# A minibinder for a glutaredoxin domain-containing protein

The target is a glutaredoxin domain-containing protein from Alcaligenaceae.

Target sequence: MHIALYTTAACDECAKTKAALVARGIRFTERSVAEHQRALVAKGFDGPPVIAFSVESELVTWQGYRQDLIDLLADLIEYGLLPRHGFRDLCDARDAVLTRFQAMQHIRGHQLDADEFFADHGKHPLYRGAVLLDWLGY

Starting binder: SFRPDLRPPTEYFQEHGLSRAEPLAYSAEHIGPFLRLLKTPEGKAERERRRAERRAEREAADGGETEEEQRRAVARYFGEEQ

Predicted structure:
């Protein structure tokens, strides 16, 4: 899996992010923020580190040191996203990883307001399946 | 938060890409025992076995994006595609 990591020198959060990725055995391509600054600013990022990758044709990005998202990324690399056509059992669905887009699709499919979900759990690029299922009432 | 006055989740998940093929012998009355089982050493071992099965299935699959396609997607996102 190709994972881009944008960093600067003397950046504590960049060091923490690299250490967390290495600890989980996640390979990444490191890039200089200085060489990509206009592109990063154009997308609304205002500081390193920035992570970017594509999974199942979805673009996933975030900025800052996020151990919670790195843990989800490790599971996503190892097991893949929650299947779009469902799951074999509730245990698998609760352990699975969803993109924000997938979460919105399921919330929308329940005729619910995704802004309420984001108010409750934050607007993140990835979610644990259990978070969504509990919110939906499973 | 639970929302019991909304559409039945099972039918919705099946229609919208999340199948709730019922776990063997589970019903609303048995969901609690299932969740407690997930916290036991036996339940944790079963979760790891299922995770290993999904990993083996993914490694055996020949579909999805290549690493080069993934790299290009990131480049396109930042306006850096050749």
């Amino acid at each position: 899996m190709h994972i881009a990591l944008y960093t600067t020198a003397a950046c504590d959060e960049c060091a923490k992010t690299k250490a967390a990725l290495v600890a989980r055995g996640i390979r990444f391509t490191e890039r200089s923020v200085a060489e990509h600054q206009r592109a990063l600013v154009a997308k609304g990022f205002d500081g390193p580190p920035v992570i970017a990758f594509s999974v199942e044709s979805e673009l996933v990005t975030w900025q800052g040191y996020r151990q919670d998202l790195i843990d989800l990324l490790a599971d996503l690399i190892e097991y893949g996203l929650l299947p779009r056509h469902g799951f074999r059992d509730l245990c698998d669905a609760r352990d699975a990883v969803l993109t924000r887009f997938q979460a919105m699709q399921h919330i929308r499919g329940h005729q619910l307001d995704a802004d309420e979900f984001f108010a409750d759990h934050g607007k993140h690029p990835l979610y644990r399946g259990a978070v969504l299922l509990d919110w939906l009432g499973y | 938060s639970f929302r019991p006055d909304l559409r039945p989740p099972t039918e919705y998940f099946q229609e919208h890409g999340l199948s709730r093929a019922e776990p063997l012998a589970y019903s609303a009355e048995h969901i609690g025992p299932f969740l407690r089982l997930l916290k036991t050493p036996e339940g944790k071992a079963e979760r790891e076995r299922r995770r290993a099965e999904r990993r083996a299935e993914r490694e055996a699959a020949d579909g999805g994006e290549t690493e080069e396609e993934q790299r290009r997607a990131v480049a396109r996102y930042f306006g850096e595609e050749q």

Every structure and outcome here is a computational prediction, and none comes from an experiment.

## Step 1: Leucine in place of Phe2, tyrosine of Leu35, methionine of Leu38, arginine of Glu80

Leu35 and Leu38, in the binder's second helix, rest on target Arg94 and Cys91 respectively. In its loops, Glu80 hydrogen-bonds to target His36 and Phe2 has no steady partner.

Think of these edits as a predicted downgrade to binding, so the starting design stays. The variant cannot be placed reliably on the target, which leaves the cause open.

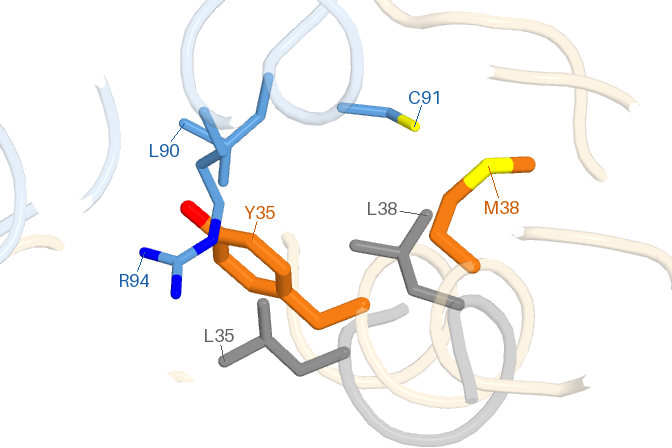
Tyrosine in place of Leu35 and methionine in place of Leu38 are overlaid on the earlier pose near target Leu90, Cys91 and Arg94, with old side chains gray, new ones orange and target residues blue. Dashes in these pictures mark polar contacts in a single prediction; the text goes by what most predictions agree on, which may be fewer bonds.

## Step 2: Tyrosine in place of Arg51, phenylalanine in place of Val74

Arg51, in the binder's third helix, pairs with target Asp75 and touches Tyr79, close to the like charge of Arg128. Val74, in its fourth helix, lies against target Ala52 and Phe53.

With these edits, the binder is predicted to bind more loosely, and both are dropped. No dependable pose emerges. The larger ring at position 74 may crowd its site, but neither edit is tested alone.

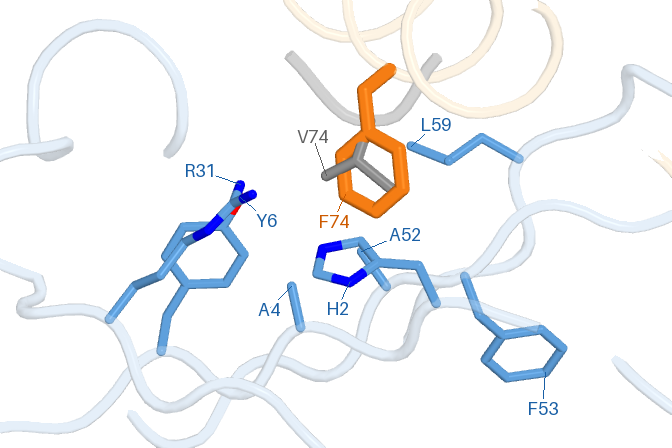
Phenylalanine in place of Val74 is shown with target residues including Ala52 and Phe53.

## Step 3: Glutamine in place of Pro23, lysine in place of Arg55

Pro23, in the binder's second helix, makes no lasting contact. Arg55, in the third, forms a salt bridge with target Glu78 and leans on Tyr79.

The variant's modelled grip is far tighter, and it becomes the best design so far. Lys55 keeps the same partners and Gln23 has none, but binder Pro4 now meets target Leu90, and binder Arg20 hydrogen-bonds to the backbone of target Trp135. Removing a proline may let the helix settle differently, though the credit cannot be divided.

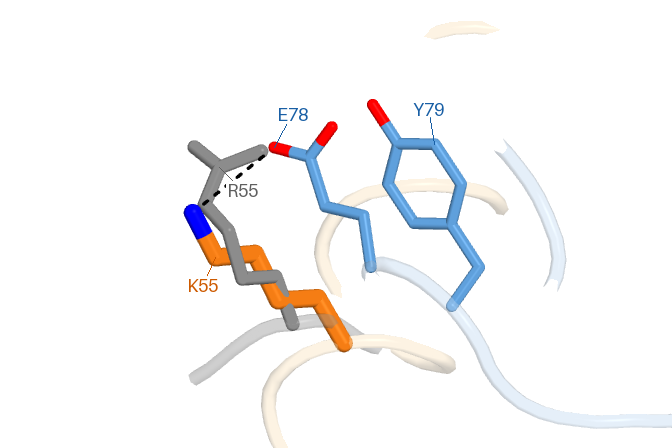
Lysine in place of Arg55 is shown beside target Glu78 and Tyr79.

## Step 4: Tyrosine in place of Arg20

Arg20, in the binder's second helix, touches target Leu112 and Trp135 and hydrogen-bonds to the latter's backbone.

Tyrosine here is expected to weaken the complex and is not kept. It finds no steady partner, and binder Pro4 and Glu65 lose their packing against target Leu90 and Ser57 respectively. A rigid ring probably cannot reach the backbone as the long, flexible arginine does.

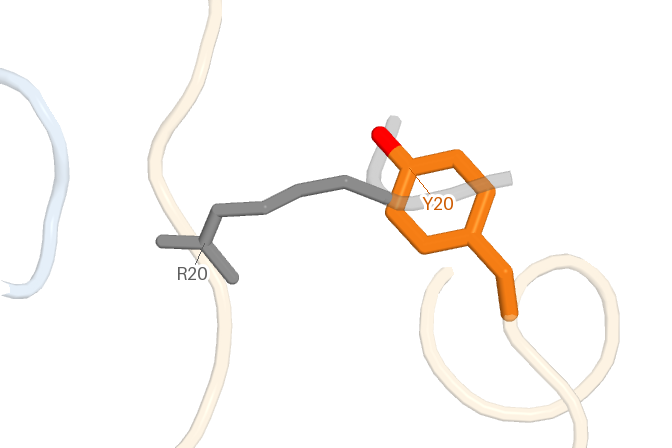
Tyrosine in place of Arg20 is shown with the old binder overlaid on the new pose and no target residue near enough to draw.

## Step 5: Alanine in place of Glu80

Glu80, in the binder's tail, forms a salt bridge with target Arg31, hydrogen-bonds to His36 and touches Ala39.

The computed verdict is neutral, and glutamate stays. Alanine gives up all these contacts, which suggests that they are worth little, perhaps because water competes well for the polar groups.

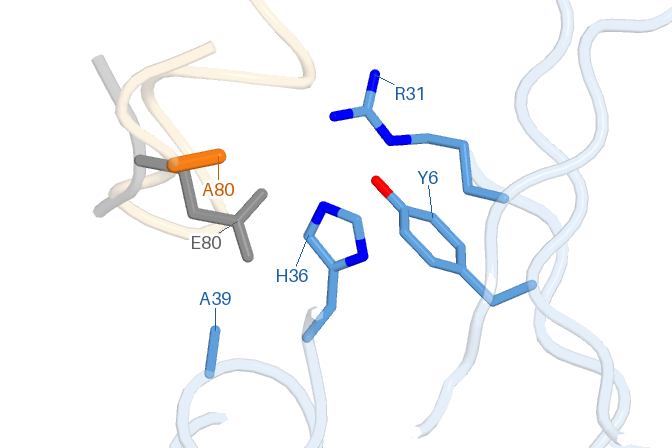
Alanine in place of Glu80 is shown near target Arg31, His36 and Ala39.

## Step 6: Methionine in place of Phe34 and Gln70, leucine in place of Arg71 and Phe78

Phe34, in the binder's second helix, covers target Leu90 and Cys91. In the fourth, Gln70 meets target Met1, Ser54 and the His2 backbone, and Arg71 touches target His2. Binder Phe78 nestles among target Tyr6, Ala39, Leu40, Lys43, Phe45 and Ala52.

Predicted engagement falls below that of the best design so far, and the edits are discarded. Met34 has no steady contact, Met70 and Leu71 shift partners, and Leu78 retains only target Tyr6, Ala39 and Leu40. Lost aromatic packing is a plausible cause, though no edit is isolated.

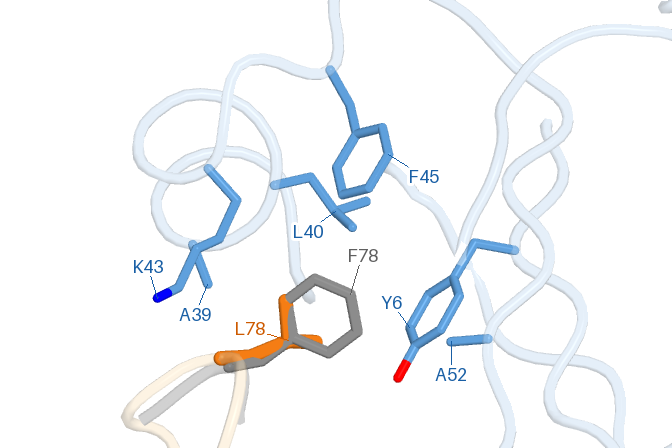
Leucine in place of Phe78 is shown among target Tyr6, Ala39, Leu40, Lys43, Phe45 and Ala52.

## Step 7: Tryptophan in place of Phe34, alanine in place of Glu53

Binder Phe34 lies on target Leu90 and Cys91, while Glu53, in the binder's third helix, has no steady partner.

Think of this pair as neutral for predicted binding; it is not carried forward. Trp34 keeps both contacts and adds target Arg94, but binder Leu38 leaves target Cys91. The site seems to accept a larger ring, with gains and losses cancelling.

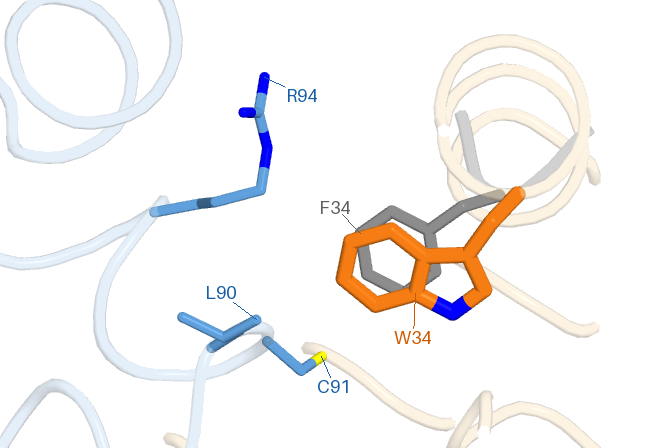
Tryptophan in place of Phe34 is shown with target Leu90, Cys91 and Arg94.

## Step 8: Methionine in place of Phe2, tryptophan in place of Glu46

Binder Phe2 only grazes target Cys91, and Glu46, in the binder's third helix, makes no lasting contact.

Once these edits are made, the binder is expected to bind more loosely, so neither stays. Trp46 reaches target Cys91, but Met2 has no partner, and binder Pro4 and Glu65 lose packing contacts. These shifts do not clearly explain the result.

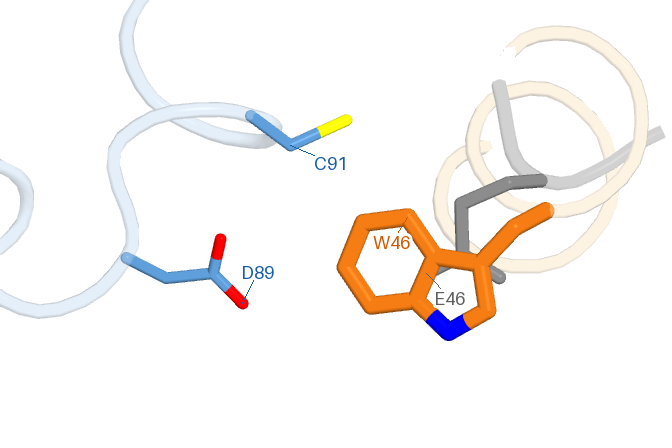
Tryptophan in place of Glu46 is shown near target Asp89 and Cys91.

## Step 9: Lysine in place of Leu24

Leu24, in the binder's second helix, brushes target Asp134, Trp135 and Gly137.

The variant's predicted grip is no tighter or looser, and leucine remains. Lys24 only skims target Trp135 and forms no salt bridge with Asp134, so the position appears peripheral.

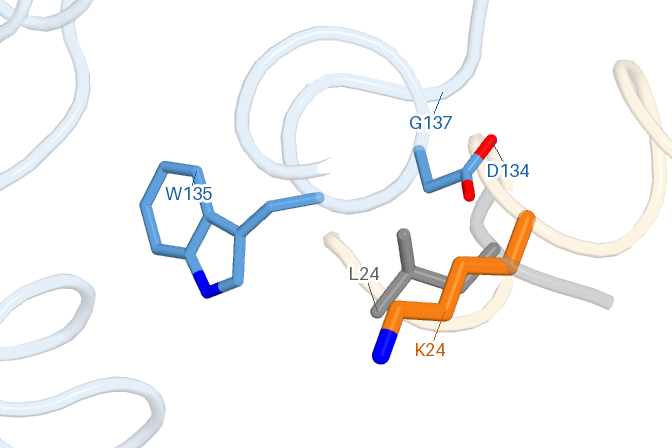
Lysine in place of Leu24 is shown near target Asp134, Trp135 and Gly137.

## Step 10: Tryptophan in place of Arg50, phenylalanine in place of Arg54

Both arginines project from the binder's third helix. Arg50 forms a salt bridge with target Asp89. Arg54 forms one with target Asp92 and hydrogen-bonds to the target backbone at Gly80 and Leu81.

The edits are expected to weaken the complex and are set aside. Trp50 touches target Cys91, and Phe54 touches target Tyr79 and Pro83. Neutral rings probably cannot repay the loss of charge pairing on this acidic surface.

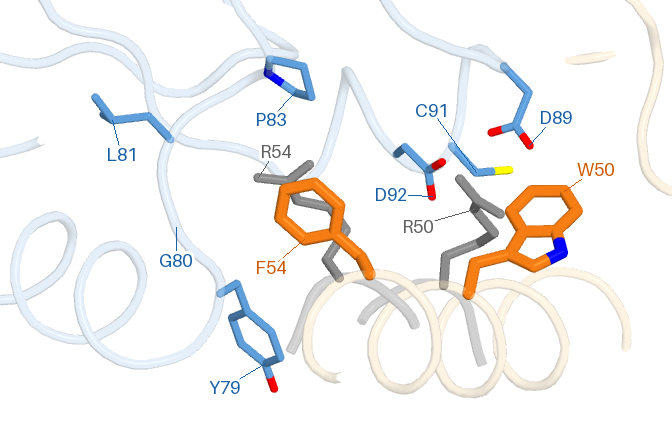
Tryptophan in place of Arg50 and phenylalanine in place of Arg54 are shown with target residues including Tyr79, Pro83, Asp89, Cys91 and Asp92.

## Step 11: Arginine in place of His30

His30, in the binder's second helix, has no steady contact with the target.

The computed verdict is a gain, and Arg30 joins the best design so far. It merely grazes target Gly137, while binder Arg54 gains target Tyr79 and binder Pro4 loses target Leu90. The contacts offer no clear explanation.

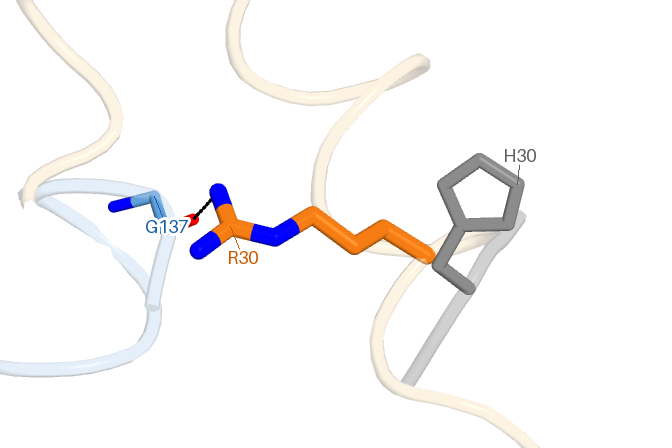
Arginine in place of His30 is shown near target Gly137.

## Step 12: Glutamate in place of Leu38

Binder Leu38 makes a nonpolar contact with target Cys91.

Predicted engagement is greatly reduced, and leucine stays. Glu38 still touches target Cys91 and hydrogen-bonds to its backbone, but lies close to target Asp89, and binder Phe34 loses its hold on target Leu90 and Cys91. Charge repulsion and disrupted hydrophobic packing likely outweigh the new bond.

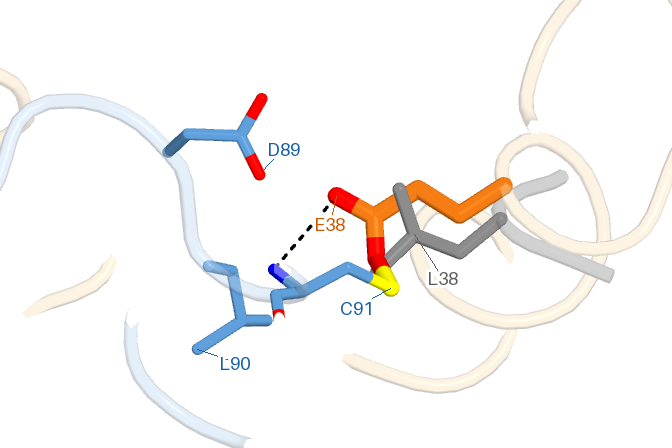
Glutamate in place of Leu38 is shown near target Asp89, Leu90 and Cys91, with the old binder overlaid on the new pose.

## Step 13: Phenylalanine in place of Arg54

Binder Arg54 pairs with target Asp92, lies against Tyr79 and Pro83, and hydrogen-bonds to the target backbone from Tyr79 to Leu81.

Think of this edit as a predicted downgrade; arginine is retained. Phe54 touches only target Pro83. The lost polar contacts are the likely cost, and this edit could account for at least part of the outcome in step 10.

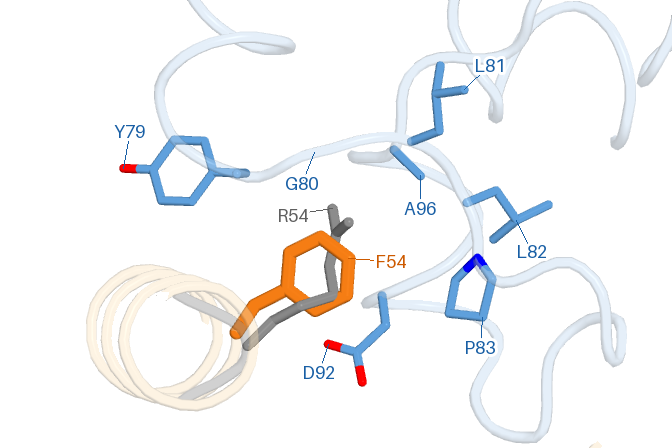
Phenylalanine in place of Arg54 is shown with target residues including Tyr79, Gly80, Leu81, Pro83 and Asp92.

## Step 14: Lysine in place of Arg51, arginine in place of Lys55

Binder Arg51 pairs with target Asp75 and touches Tyr79 and Asp95, near Arg128. Binder Lys55 pairs with target Glu78 and touches Tyr79.

With this exchange, the binder is predicted to bind about as before, and it is not adopted. Arg55 keeps the same partners. Lys51 loses both the salt bridge and the close approach to target Arg128, changes that may offset each other.

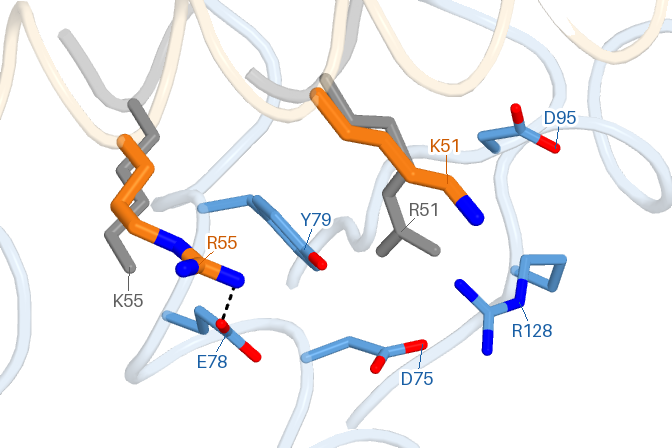
Lysine in place of Arg51 and arginine in place of Lys55 are shown with target Asp75, Glu78, Tyr79, Asp95 and Arg128.

## Step 15: Tyrosine in place of Arg47

Arg47, in the binder's third helix, touches target Cys91 and forms a salt bridge with Asp95.

The variant's modelled grip is looser, so arginine stays. Tyr47 touches both target residues and hydrogen-bonds to Asp95, while binder Leu35, Leu38 and Arg50 each lose packing. A neutral hydroxyl seems a poor substitute for the charge, despite new contacts elsewhere.

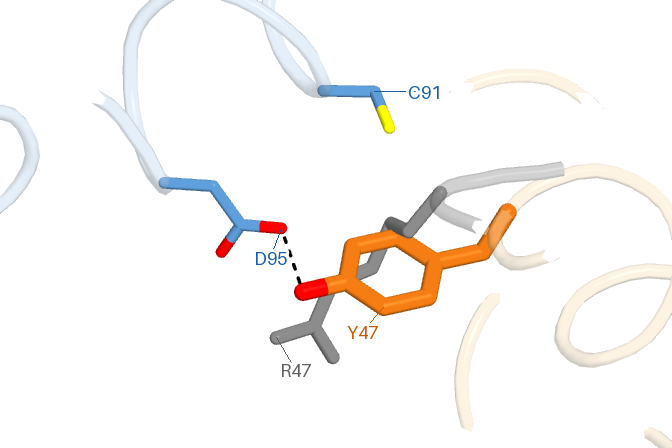
Tyrosine in place of Arg47 is shown beside target Cys91 and Asp95.

## Step 16: Tyrosine in place of Pro8, glutamate in place of Phe34

Pro8, just before the binder's first helix, brushes target Tyr138. Binder Phe34 covers target Leu90 and Cys91.

The pair is expected to weaken the complex greatly and is dropped. Tyr8 hydrogen-bonds to target His106 and touches His110, while Glu34 keeps only target Leu90. A charge on this nonpolar patch is the likelier cause, echoing step 12, but the edits are not separated.

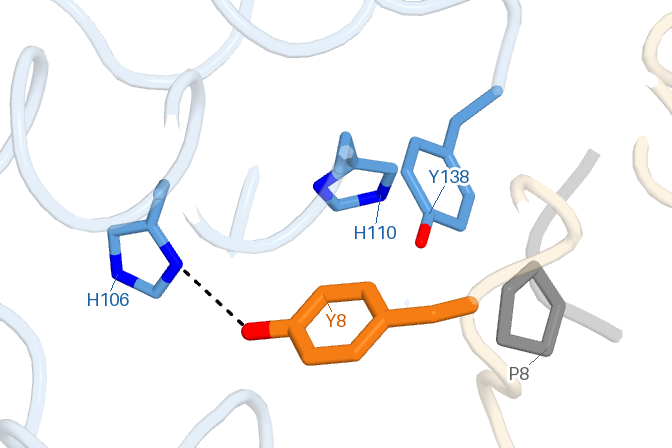
Tyrosine in place of Pro8 is shown with target His106, His110 and Tyr138.

## Step 17: Aspartate in place of Pro8, arginine of Gln14, lysine of Arg51, phenylalanine of Tyr77

Binder Pro8 skims target Tyr138, and Gln14, in the binder's first helix, has no steady partner. Binder Arg51 meets target Asp75, Tyr79 and Asp95. Tyr77, in the binder's fourth helix, lies against target Lys43, Leu59 and Thr61.

The computed verdict is a gain, and all four edits enter the best design so far. Arg14 hydrogen-bonds to the backbone of target His110 and touches Gln111. Phe77 keeps the tyrosine's contacts, Asp8 remains marginal, and Lys51 gives up target Asp75. Binder Pro4, Leu6 and Phe13 gain packing, although Arg20 loses its hydrogen bond. Better seating of the binder's N-terminal region may explain the gain, but no single edit can claim it.

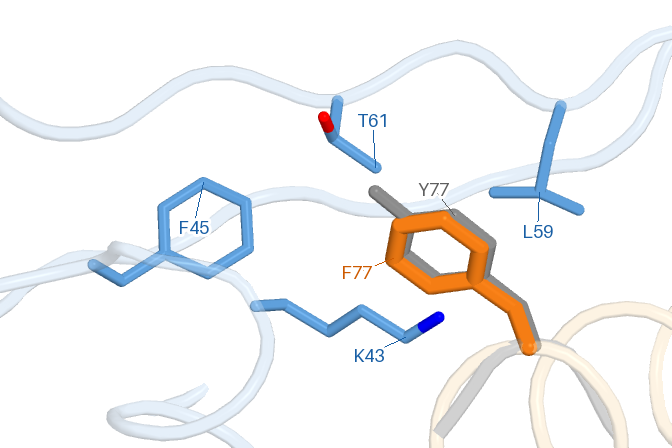
Phenylalanine in place of Tyr77 is shown among target Lys43, Phe45, Leu59 and Thr61.

## Step 18: Valine in place of Pro4, asparagine in place of Ile31

Pro4, in the binder's opening loop, touches target Leu90. Ile31, in its second helix, touches target Tyr138.

Predicted engagement is comparable to that of the best design so far, which stands. Both new residues keep the old partners, suggesting that these contacts tolerate some variety.

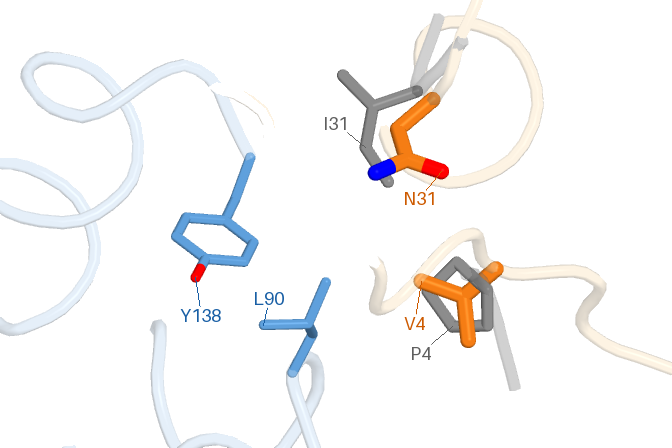
Valine in place of Pro4 and asparagine in place of Ile31 are shown with target Leu90 and Tyr138.

## The resulting design and the target's preferences

The best design overall comes from step 17 and is predicted to bind far better than the start. It carries Asp8, Arg14, Gln23, Arg30, Lys51, Lys55 and Phe77.

Final binder: SFRPDLRDPTEYFREHGLSRAEQLAYSAERIGPFLRLLKTPEGKAERERRKAERKAEREAADGGETEEEQRRAVARFFGEEQ

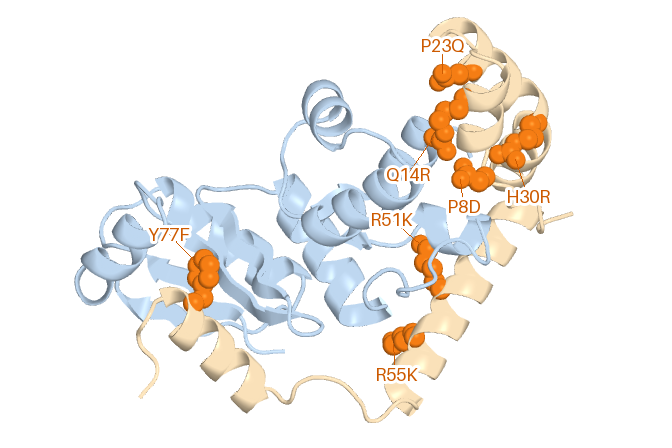
The final complex is shown with the target pale blue, the binder pale orange and the side chains that differ from the start as orange spheres.

The predictions favor a positively charged third helix, with binder Arg47, Arg50, Arg54 and Lys55 facing target Asp95, Asp89, Asp92 and Glu78 respectively. Either lysine or arginine appears acceptable at positions 51 and 55. Nearby, target Leu90 and Cys91 favor nonpolar cover from an aromatic ring at binder position 34 and leucine at 38.

In the fourth helix, the models favor compact Val74 and aromatic rings at 77 and 78, though these positions change only alongside others. Arginine is preferred to tyrosine at binder position 20 and to histidine at 30, while Arg14 and Gln23 belong to favorable combinations.

The predictions argue against trading the third helix's salt bridges for aromatic rings, and most strongly against negative charge at binder position 38 and probably 34.